Client: The target is an 8-oxo-dGTP diphosphatase from Bacillota, possibly just one domain of it, and the binder is a nanobody.

Target sequence: MLEVSAAILEQDGKILICQRSASKSCGLLWEFPGGKKEPHETIAQSLVRECQEELGITICKPVFFADVILPDKNLHLNFFKTAIQSGCLTRKEHAAFAWISPDEIGQYTFCPSDQQMLATVSLNALFQPYSSCQDKD

Starting nanobody, numbered sequentially along the chain: QVQLVESGGGLVRTGGSLRLSCAASGSSIRKLPMKWYRQAPGLQREWIATIGLNNNIGYASSVEGRFTGSRENEETVYLYLNNLEPEDTAVYYCEVLDLTSFETYWGQGTQVTVSS

Here is the predicted structure of the unmutated complex.
């Protein structure tokens, strides 16, 4: 089963959502950013790498939040709560970014796997502040 | 049950224009982006455009500036093909994702032939 990581980045009571590039599967639908695990890395390591590659940021230690299993697609998606440790968001592969509050989430159409995760979790848990970032200074 | 019907293809001379349309039916596909692909003889299917609900449109670099997408409503999109060249000869398809089944649906395609 293909292992996929996805980041729920929290900042100031908002979470980051990303619009997929028009050319991709689920193009122009919204997602939590991430990607497929490579054979030689852990699922957490894959998320760190994907956030650097796709967003241009270094993330804090990811904390497992929820998962979605899609047997018909041979996919296992692993969602992690985290935050920006360093860097500035750079749009490299996504059509758009949005920092959203809890009252805004219903305004977006998500990819099916992301929507399935959202249907199984509480908004309170989803938007809970991330406070485990290590202080480098 | 999702059905997609492409139309508007035909024979046109180099430099000509066509308007393709794609109509979708089925309640599970409303309010979704709809995509255009093409397949020339002997080649793999090529993504051309994705037409969103809020005038959010993405184009492949090979057609940007010549092709223009538009949405008539939640179930119908157009693709305007301008300044056509022989290399634009292909069967043109539309595609939609069913959010309930997570399956992709394709139309039968419409043939575009560009003569010199």
């Amino acid at each position: 089963m293909l292992e996929v990581s996805a980041a729920i980045l929290e900042q100031d009571g908002k979470i980051l959502i990303c619009q997929r590039s028009a050319s991709k599967s689920c193009g122009l639908l919204w997602e939590f950013p991430g990607g497929k695990k490579e054979p030689h890395e852990t699922i957490a390591q894959s998320l760190v790498r994907e956030c650097q590659e796709e967003l241009g940021i270094t993330i804090c230690k990811p904390v497992f939040f929820a998962d979605v299993i899609l047997p018909d697609k041979n996919l296992h998606l692993n969602f992690f709560k985290t935050a920006i440790q360093s860097g500035c968001l750079t749009r490299k592969e996504h059509a758009a970014f949005a920092w959203i509050s809890p009252d805004e989430i219903g305004q977006y159409t998500f990819c099916p796997s992301d929507q399935q995760m959202l249907a199984t979790v509480s908004l309170n848990a989803l938007f809970q502040p991330y406070s485990s970032c290590q202080d480098k200074d | 049950q999702v059905q997609l019907v492409e139309s508007g293809g035909g024979l046109v001379r180099t430099g000509g224009s066509l308007r393709l349309s794609c109509a979708a039916s089925g309640s599970s596909i409303r309010k979704l982006p709809m995509k255009w692909y093409r397949q020339a003889p002997g080649l793999q299917r090529e993504w051309i455009a994705t037409i969103g609900l809020n005038n959010n449109i993405g184009y492949a670099s090979s057609v940007e500036g010549r092709f223009t997408g538009s949405r008539e409503n939640e179930e119908t999109v157009y693709l305007y093909l301008n300044n056509l060249e022989p290399e634009d000869t292909a069967v043109y398809y539309c595609e939609v994702l069913d959010l309930t089944s997570f399956e992709t649906y394709w139309g039968q395609g419409t043939q575009v032939t560009v003569s010199s």

What is the site like?

Consultant: It includes a target loop from Ala22 to Gly27, the strand residues Gln19, Leu28 and Leu29, the loop residues Thr109 and Phe110, and the helical residues Lys73 and Pro112. All structures and outcomes here are computed, not measured. Each mutant is compared with the parent, the best design so far.

Client: What does threonine in place of Ile57, in the binder's CDR2, do?

Consultant: Predicted binding is essentially unchanged, so the parent stays. Ile57 has no steady hold on the target, and the mutant's pose is too uncertain to say more.

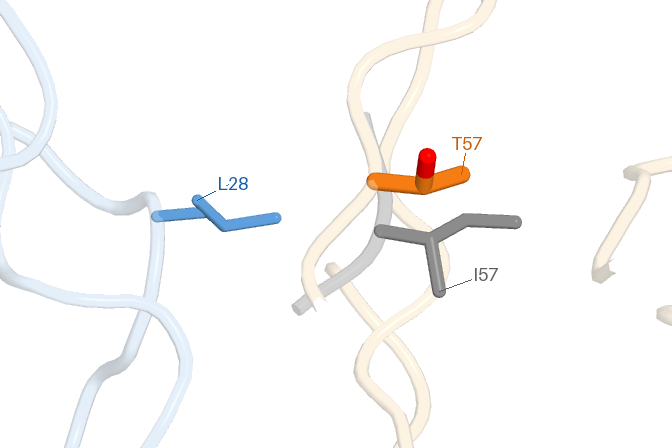
Threonine in place of Ile57 near target Leu28, with the old side chain gray, the new one orange and target residues blue. The close-ups each come from a single predicted structure, whose polar contacts are dashed; the text counts only contacts that most of the models share.

Client: And phenylalanine in place of Leu32 in CDR1, with alanine for Gly52 and leucine for Gly58 in CDR2?

Consultant: That mutant ranks worse and is dropped. Leu32 only grazes the target's Leu29 and Thr109, while Gly52 brushes its Leu28 and Gly58 its Ala22. Larger side chains may crowd these spots, but without a reliable pose none can be singled out.

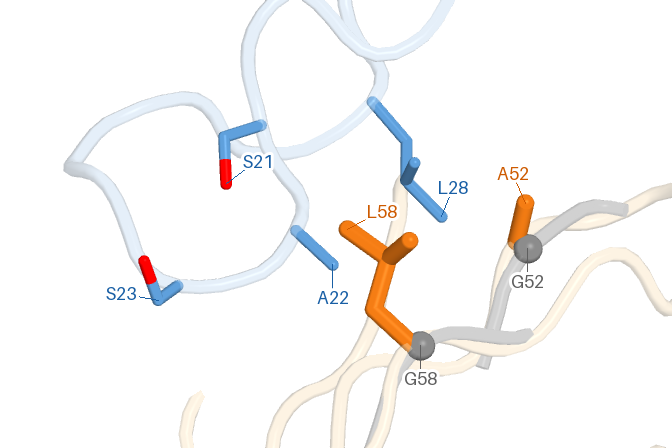
Leucine for Gly58 and alanine for Gly52, overlaid on the parent's pose, by target Ala22 and Leu28.

Client: What about arginine in place of Thr50 and isoleucine in place of Asn56, both in CDR2?

Consultant: The pair is predicted to bind more weakly and is not kept. Thr50 hydrogen-bonds to the backbone of target Ala22 and rests against Ala22 and Leu28. Asn56 hydrogen-bonds to target Gln19 and also touches Leu28. The new pose is uncertain, but isoleucine's side chain cannot hydrogen-bond, and arginine may be too long.

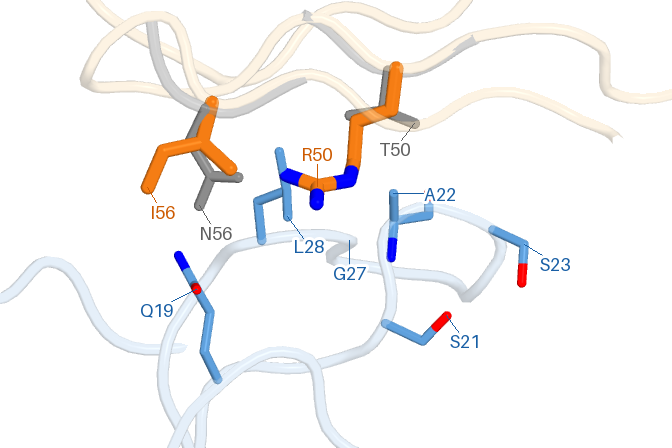
Arginine for Thr50 and isoleucine for Asn56, overlaid on the parent's pose, near target Gln19, Ala22 and Leu28.

Client: Glutamate in place of Asn56?

Consultant: It is predicted to bind much more tightly and becomes the parent. Glu56 keeps the hydrogen bond to target Gln19 but gives up touching Leu28. Elsewhere, binder Leu53 now meets target Thr109, and binder Phe102 loses a backbone hydrogen bond to target Lys73. A longer, charged acceptor may suit the glutamine's amide better, though these contacts hardly explain so large a gain.

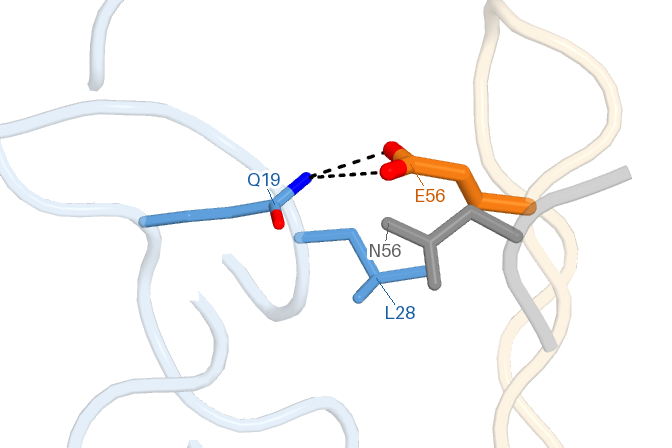
Glutamate in place of Asn56, with target Gln19 and Leu28.

Client: How about leucine in place of Pro33 in CDR1, lysine for Gly52, and methionine for Leu97 in CDR3?

Consultant: Predicted binding is sharply reduced, so the Glu56 parent stands. Pro33 lies against target Leu29, Leu97 against Pro112, and Gly52 skims Leu28. Longer side chains could disturb that fit, but the mutant cannot be placed reliably, and any of the three may be responsible.

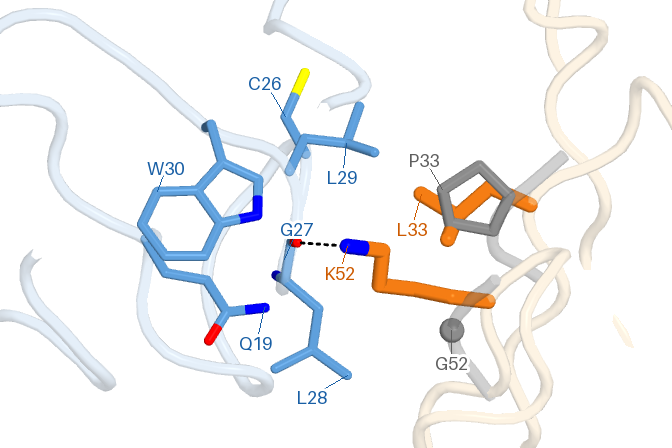
Lysine for Gly52 and leucine for Pro33, near target Gln19, Leu28 and Leu29.

Client: Suppose aspartate goes in place of both Phe102 and Thr104 in CDR3.

Consultant: This is computed to be favorable, and both carry forward. Phe102 leans on target Leu70 and Pro112. Asp102 leaves Leu70, touches Pro112 and Lys73, and forms a salt bridge with that lysine, while binder Leu53 loses its contact with Thr109. Position 104 has no stable contact before or after. The charge pair is the likely reason, though the two substitutions are not separated.

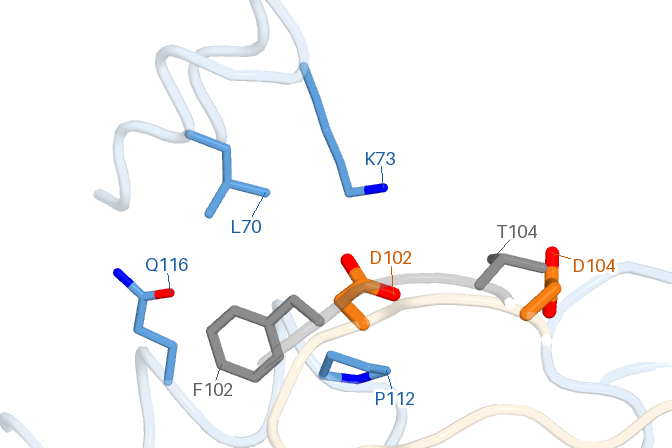
Aspartates in place of Phe102 and Thr104, with target Leu70, Lys73 and Pro112.

Client: What happens with phenylalanine in place of Thr50?

Consultant: The mutant is predicted to bind far worse and is set aside. No dependable pose emerges, but phenylalanine lacks the hydroxyl that can bond to target Ala22's backbone, and its ring probably needs more room than Ala22 and Leu28 leave.

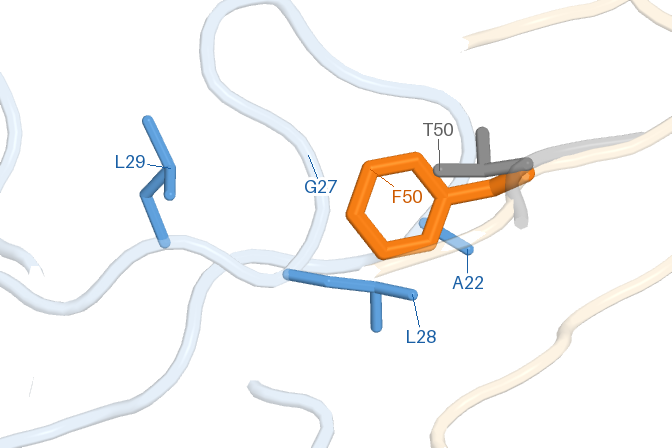
Phenylalanine for Thr50, overlaid on the parent's pose, beside target Ala22 and Leu28.

Client: Leucine in place of Glu56, with alanine for Thr100 and phenylalanine for Asp102 in CDR3?

Consultant: It ranks far worse, and the parent stays. Thr100 has no lasting contact, but the other two substitutions remove the side chains that pair with target Gln19 and Lys73. That is a plausible cause, although the resulting pose is unresolved.

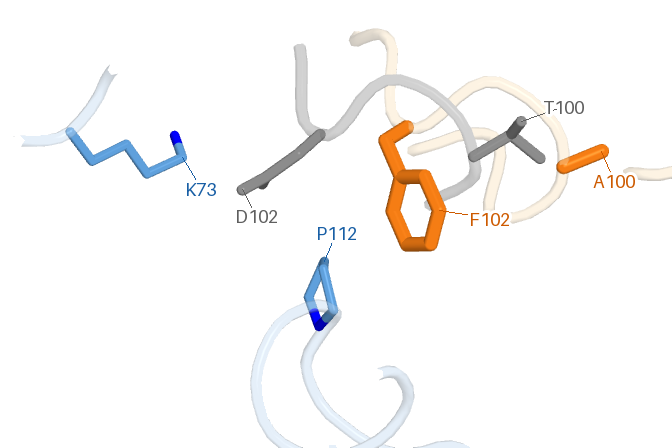
Phenylalanine for Asp102 and alanine for Thr100, with target Lys73 and Pro112.

Client: And arginine in place of Gly52?

Consultant: That is computed to be strongly unfavorable and is discarded. Glycine just brushes target Leu28, and the mutant has no trustworthy pose. The alanine and lysine mutants here also rank worse, albeit with other substitutions, so there may be little room for a side chain.

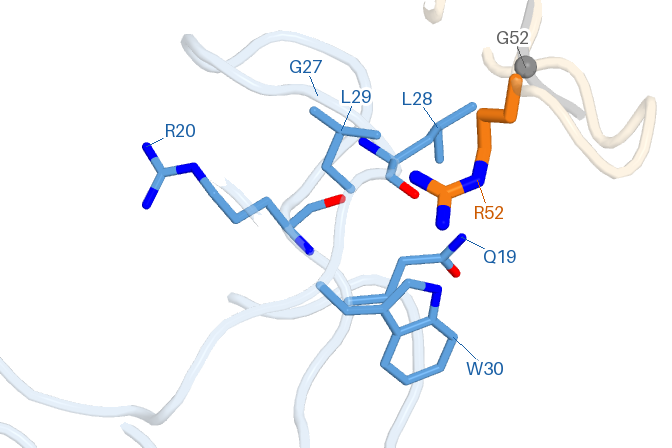
Arginine for Gly52, overlaid on the parent's pose, near target Gln19, Leu28 and Leu29.

Client: What if phenylalanine in place of Thr50 comes with isoleucine in place of Asp102?

Consultant: Predicted binding is greatly reduced, and neither is kept. The side chains that bond to target Ala22 and Lys73 both go, and the pose is unclear. Phe50 alone already ranks far worse, so this says little about isoleucine.

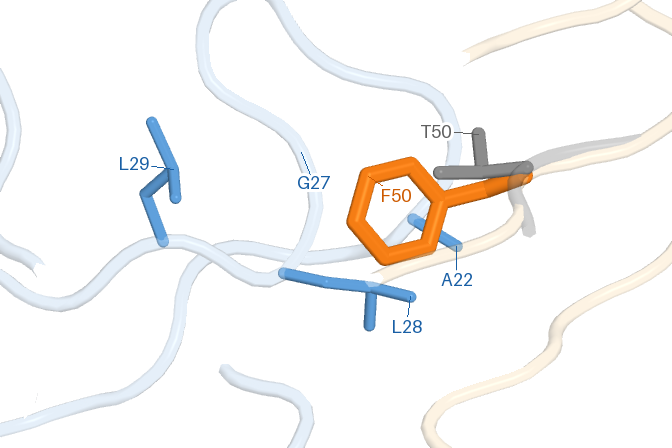
Phenylalanine for Thr50, overlaid on the parent's pose, with target Ala22, Leu28 and Leu29.

Client: Serine in place of Leu32?

Consultant: Predicted binding is improved, making this the parent. Neither Leu32, in the current design, nor serine touches the target consistently, so contacts do not explain it. A small polar residue may simply suit CDR1 better.

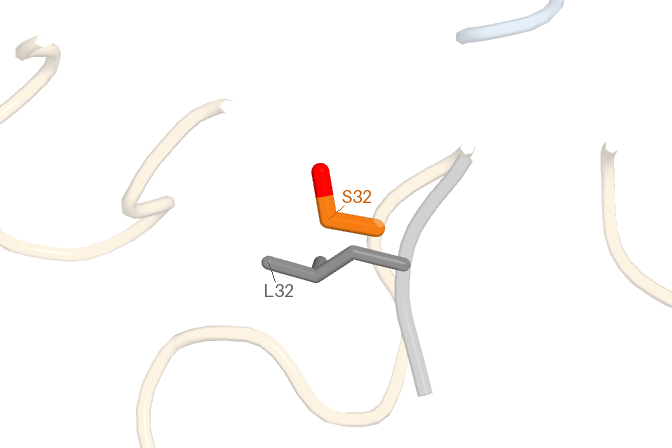
Serine in place of Leu32, with no target residue close enough to draw.

Client: How does threonine in place of Glu56 fare, with phenylalanine in place of Asp102?

Consultant: It is predicted to bind much more weakly, so the Ser32 parent remains. Thr56 touches target Leu28 but makes no bond to Gln19. Phe102 nestles against target Cys26, Leu70 and Pro112, without the Lys73 salt bridge. Apparently the added nonpolar contact cannot replace the two polar links, whose separate shares are unknown.

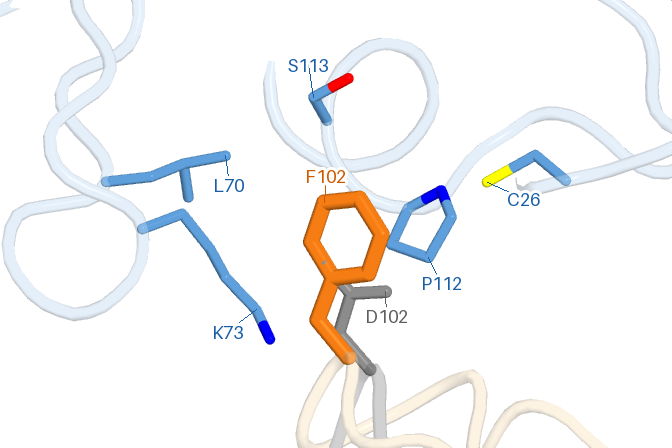
Phenylalanine in place of Asp102, among target Cys26, Leu70, Lys73 and Pro112.

Client: What about phenylalanine in place of Leu99, in CDR3?

Consultant: This mutant ranks much worse and is not adopted. Leucine sits against target Pro112, whereas the ring lies against Thr109 instead. Both are hydrophobic, so shape seems to matter: a branched aliphatic chain may fit here better than a broad, flat ring.

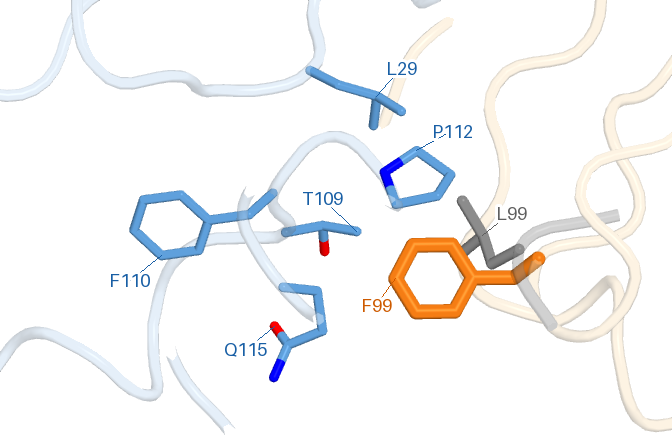
Phenylalanine in place of Leu99, near target Leu29, Thr109 and Pro112.

Client: And that same substitution, plus aspartate in place of Glu56 and arginine in place of Gly58?

Consultant: The combination is computed to be highly unfavorable and is dropped. Asp56 still bonds to target Gln19, Arg58 presses on Ala22 and Leu28 where glycine only skims Ala22, and Phe99 reaches Leu29, Thr109 and Pro112. The contacts do not account for the loss, and more contact need not mean a better fit. Since Phe99 alone ranks far worse, the other two cannot be judged.

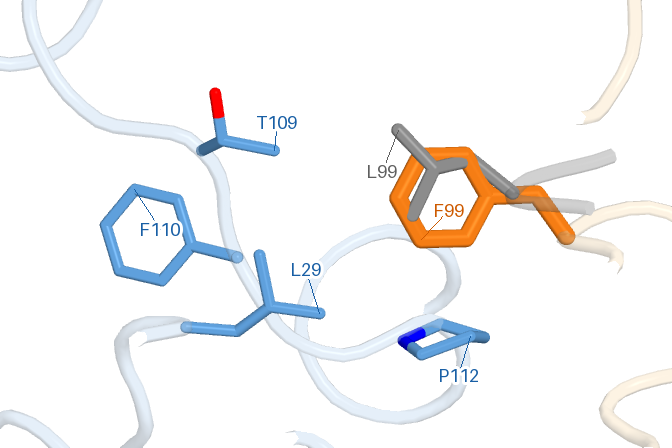
Phenylalanine in place of Leu99, with target Leu29, Thr109, Phe110 and Pro112.

Client: Glycine in place of Ser28 and valine in place of Ile29 in the binder's CDR1, with glutamine for Leu53 in CDR2?

Consultant: The mutant is predicted to bind better, and all three carry forward. None of these positions has a persistent target contact before or after. An effect on loop shape is possible, but no single substitution can be credited.

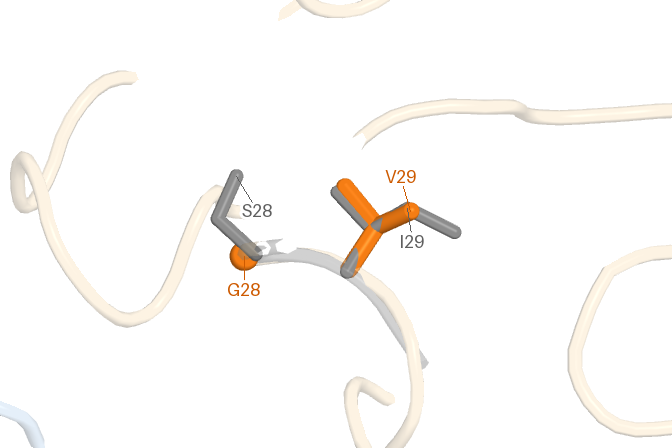
Glycine for binder Ser28 and valine for binder Ile29, with no target residue close enough to draw.

Client: What does asparagine in place of Leu99 do?

Consultant: It is predicted to bind worse, so leucine stays. In this parent, Leu99 touches target Leu29 and Pro112. Asparagine keeps Pro112, trades Leu29 for Thr109, and hydrogen-bonds to the backbone of Phe110, while binder Pro33 gains contact with target Leu28. The new bond may not repay the cost of putting a polar amide on a nonpolar patch.

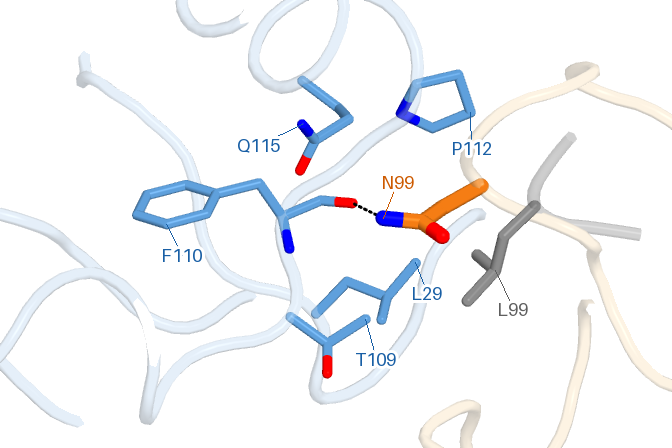
Asparagine in place of Leu99, with target Leu29, Thr109, Phe110 and Pro112.

Client: Which design is best overall?

Consultant: The current parent, with Gly28, Val29, Ser32, Gln53, Glu56, Asp102 and Asp104. It ranks far better than the start, and its interface is predicted with confidence.

Final sequence: QVQLVESGGGLVRTGGSLRLSCAASGSGVRKSPMKWYRQAPGLQREWIATIGQNNEIGYASSVEGRFTGSRENEETVYLYLNNLEPEDTAVYYCEVLDLTSDEDYWGQGTQVTVSS

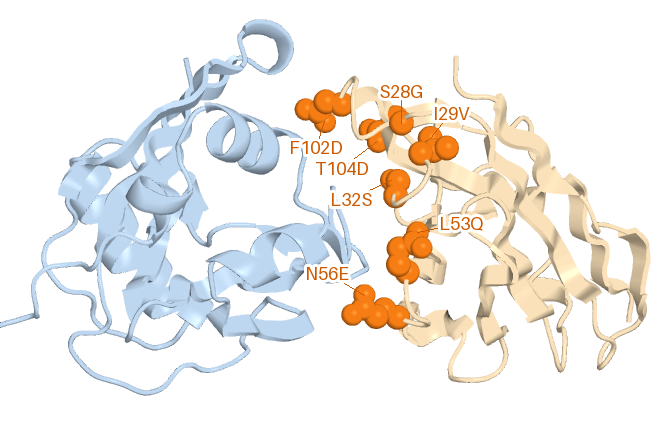
The final complex, with the target pale blue, the binder pale orange and the side chains that differ from the start as orange spheres.

Client: So what does this target want from a binder?

Consultant: The predictions favor nonpolar packing anchored by a few polar links. They favor glutamate at binder position 56, facing target Gln19, and an acidic side chain at 102, facing Lys73. Position 50 suits a small hydroxyl-bearing residue that can bond to Ala22's backbone, and 99 suits leucine against target Leu29 and Pro112.

Binder Pro33 and Leu97 also cover those two target residues, though neither is varied alone. Binder Lys35 bonds to the backbone of target Lys24, and framework Trp47 rests on Ala22 and Ser23; both are unchanged throughout. Away from the contacts, serine is favored over leucine at 32.

The predictions argue against bulk at 50 and 52, phenylalanine or asparagine at 99, and trading the acidic pair at 56 and 102 for nonpolar contact.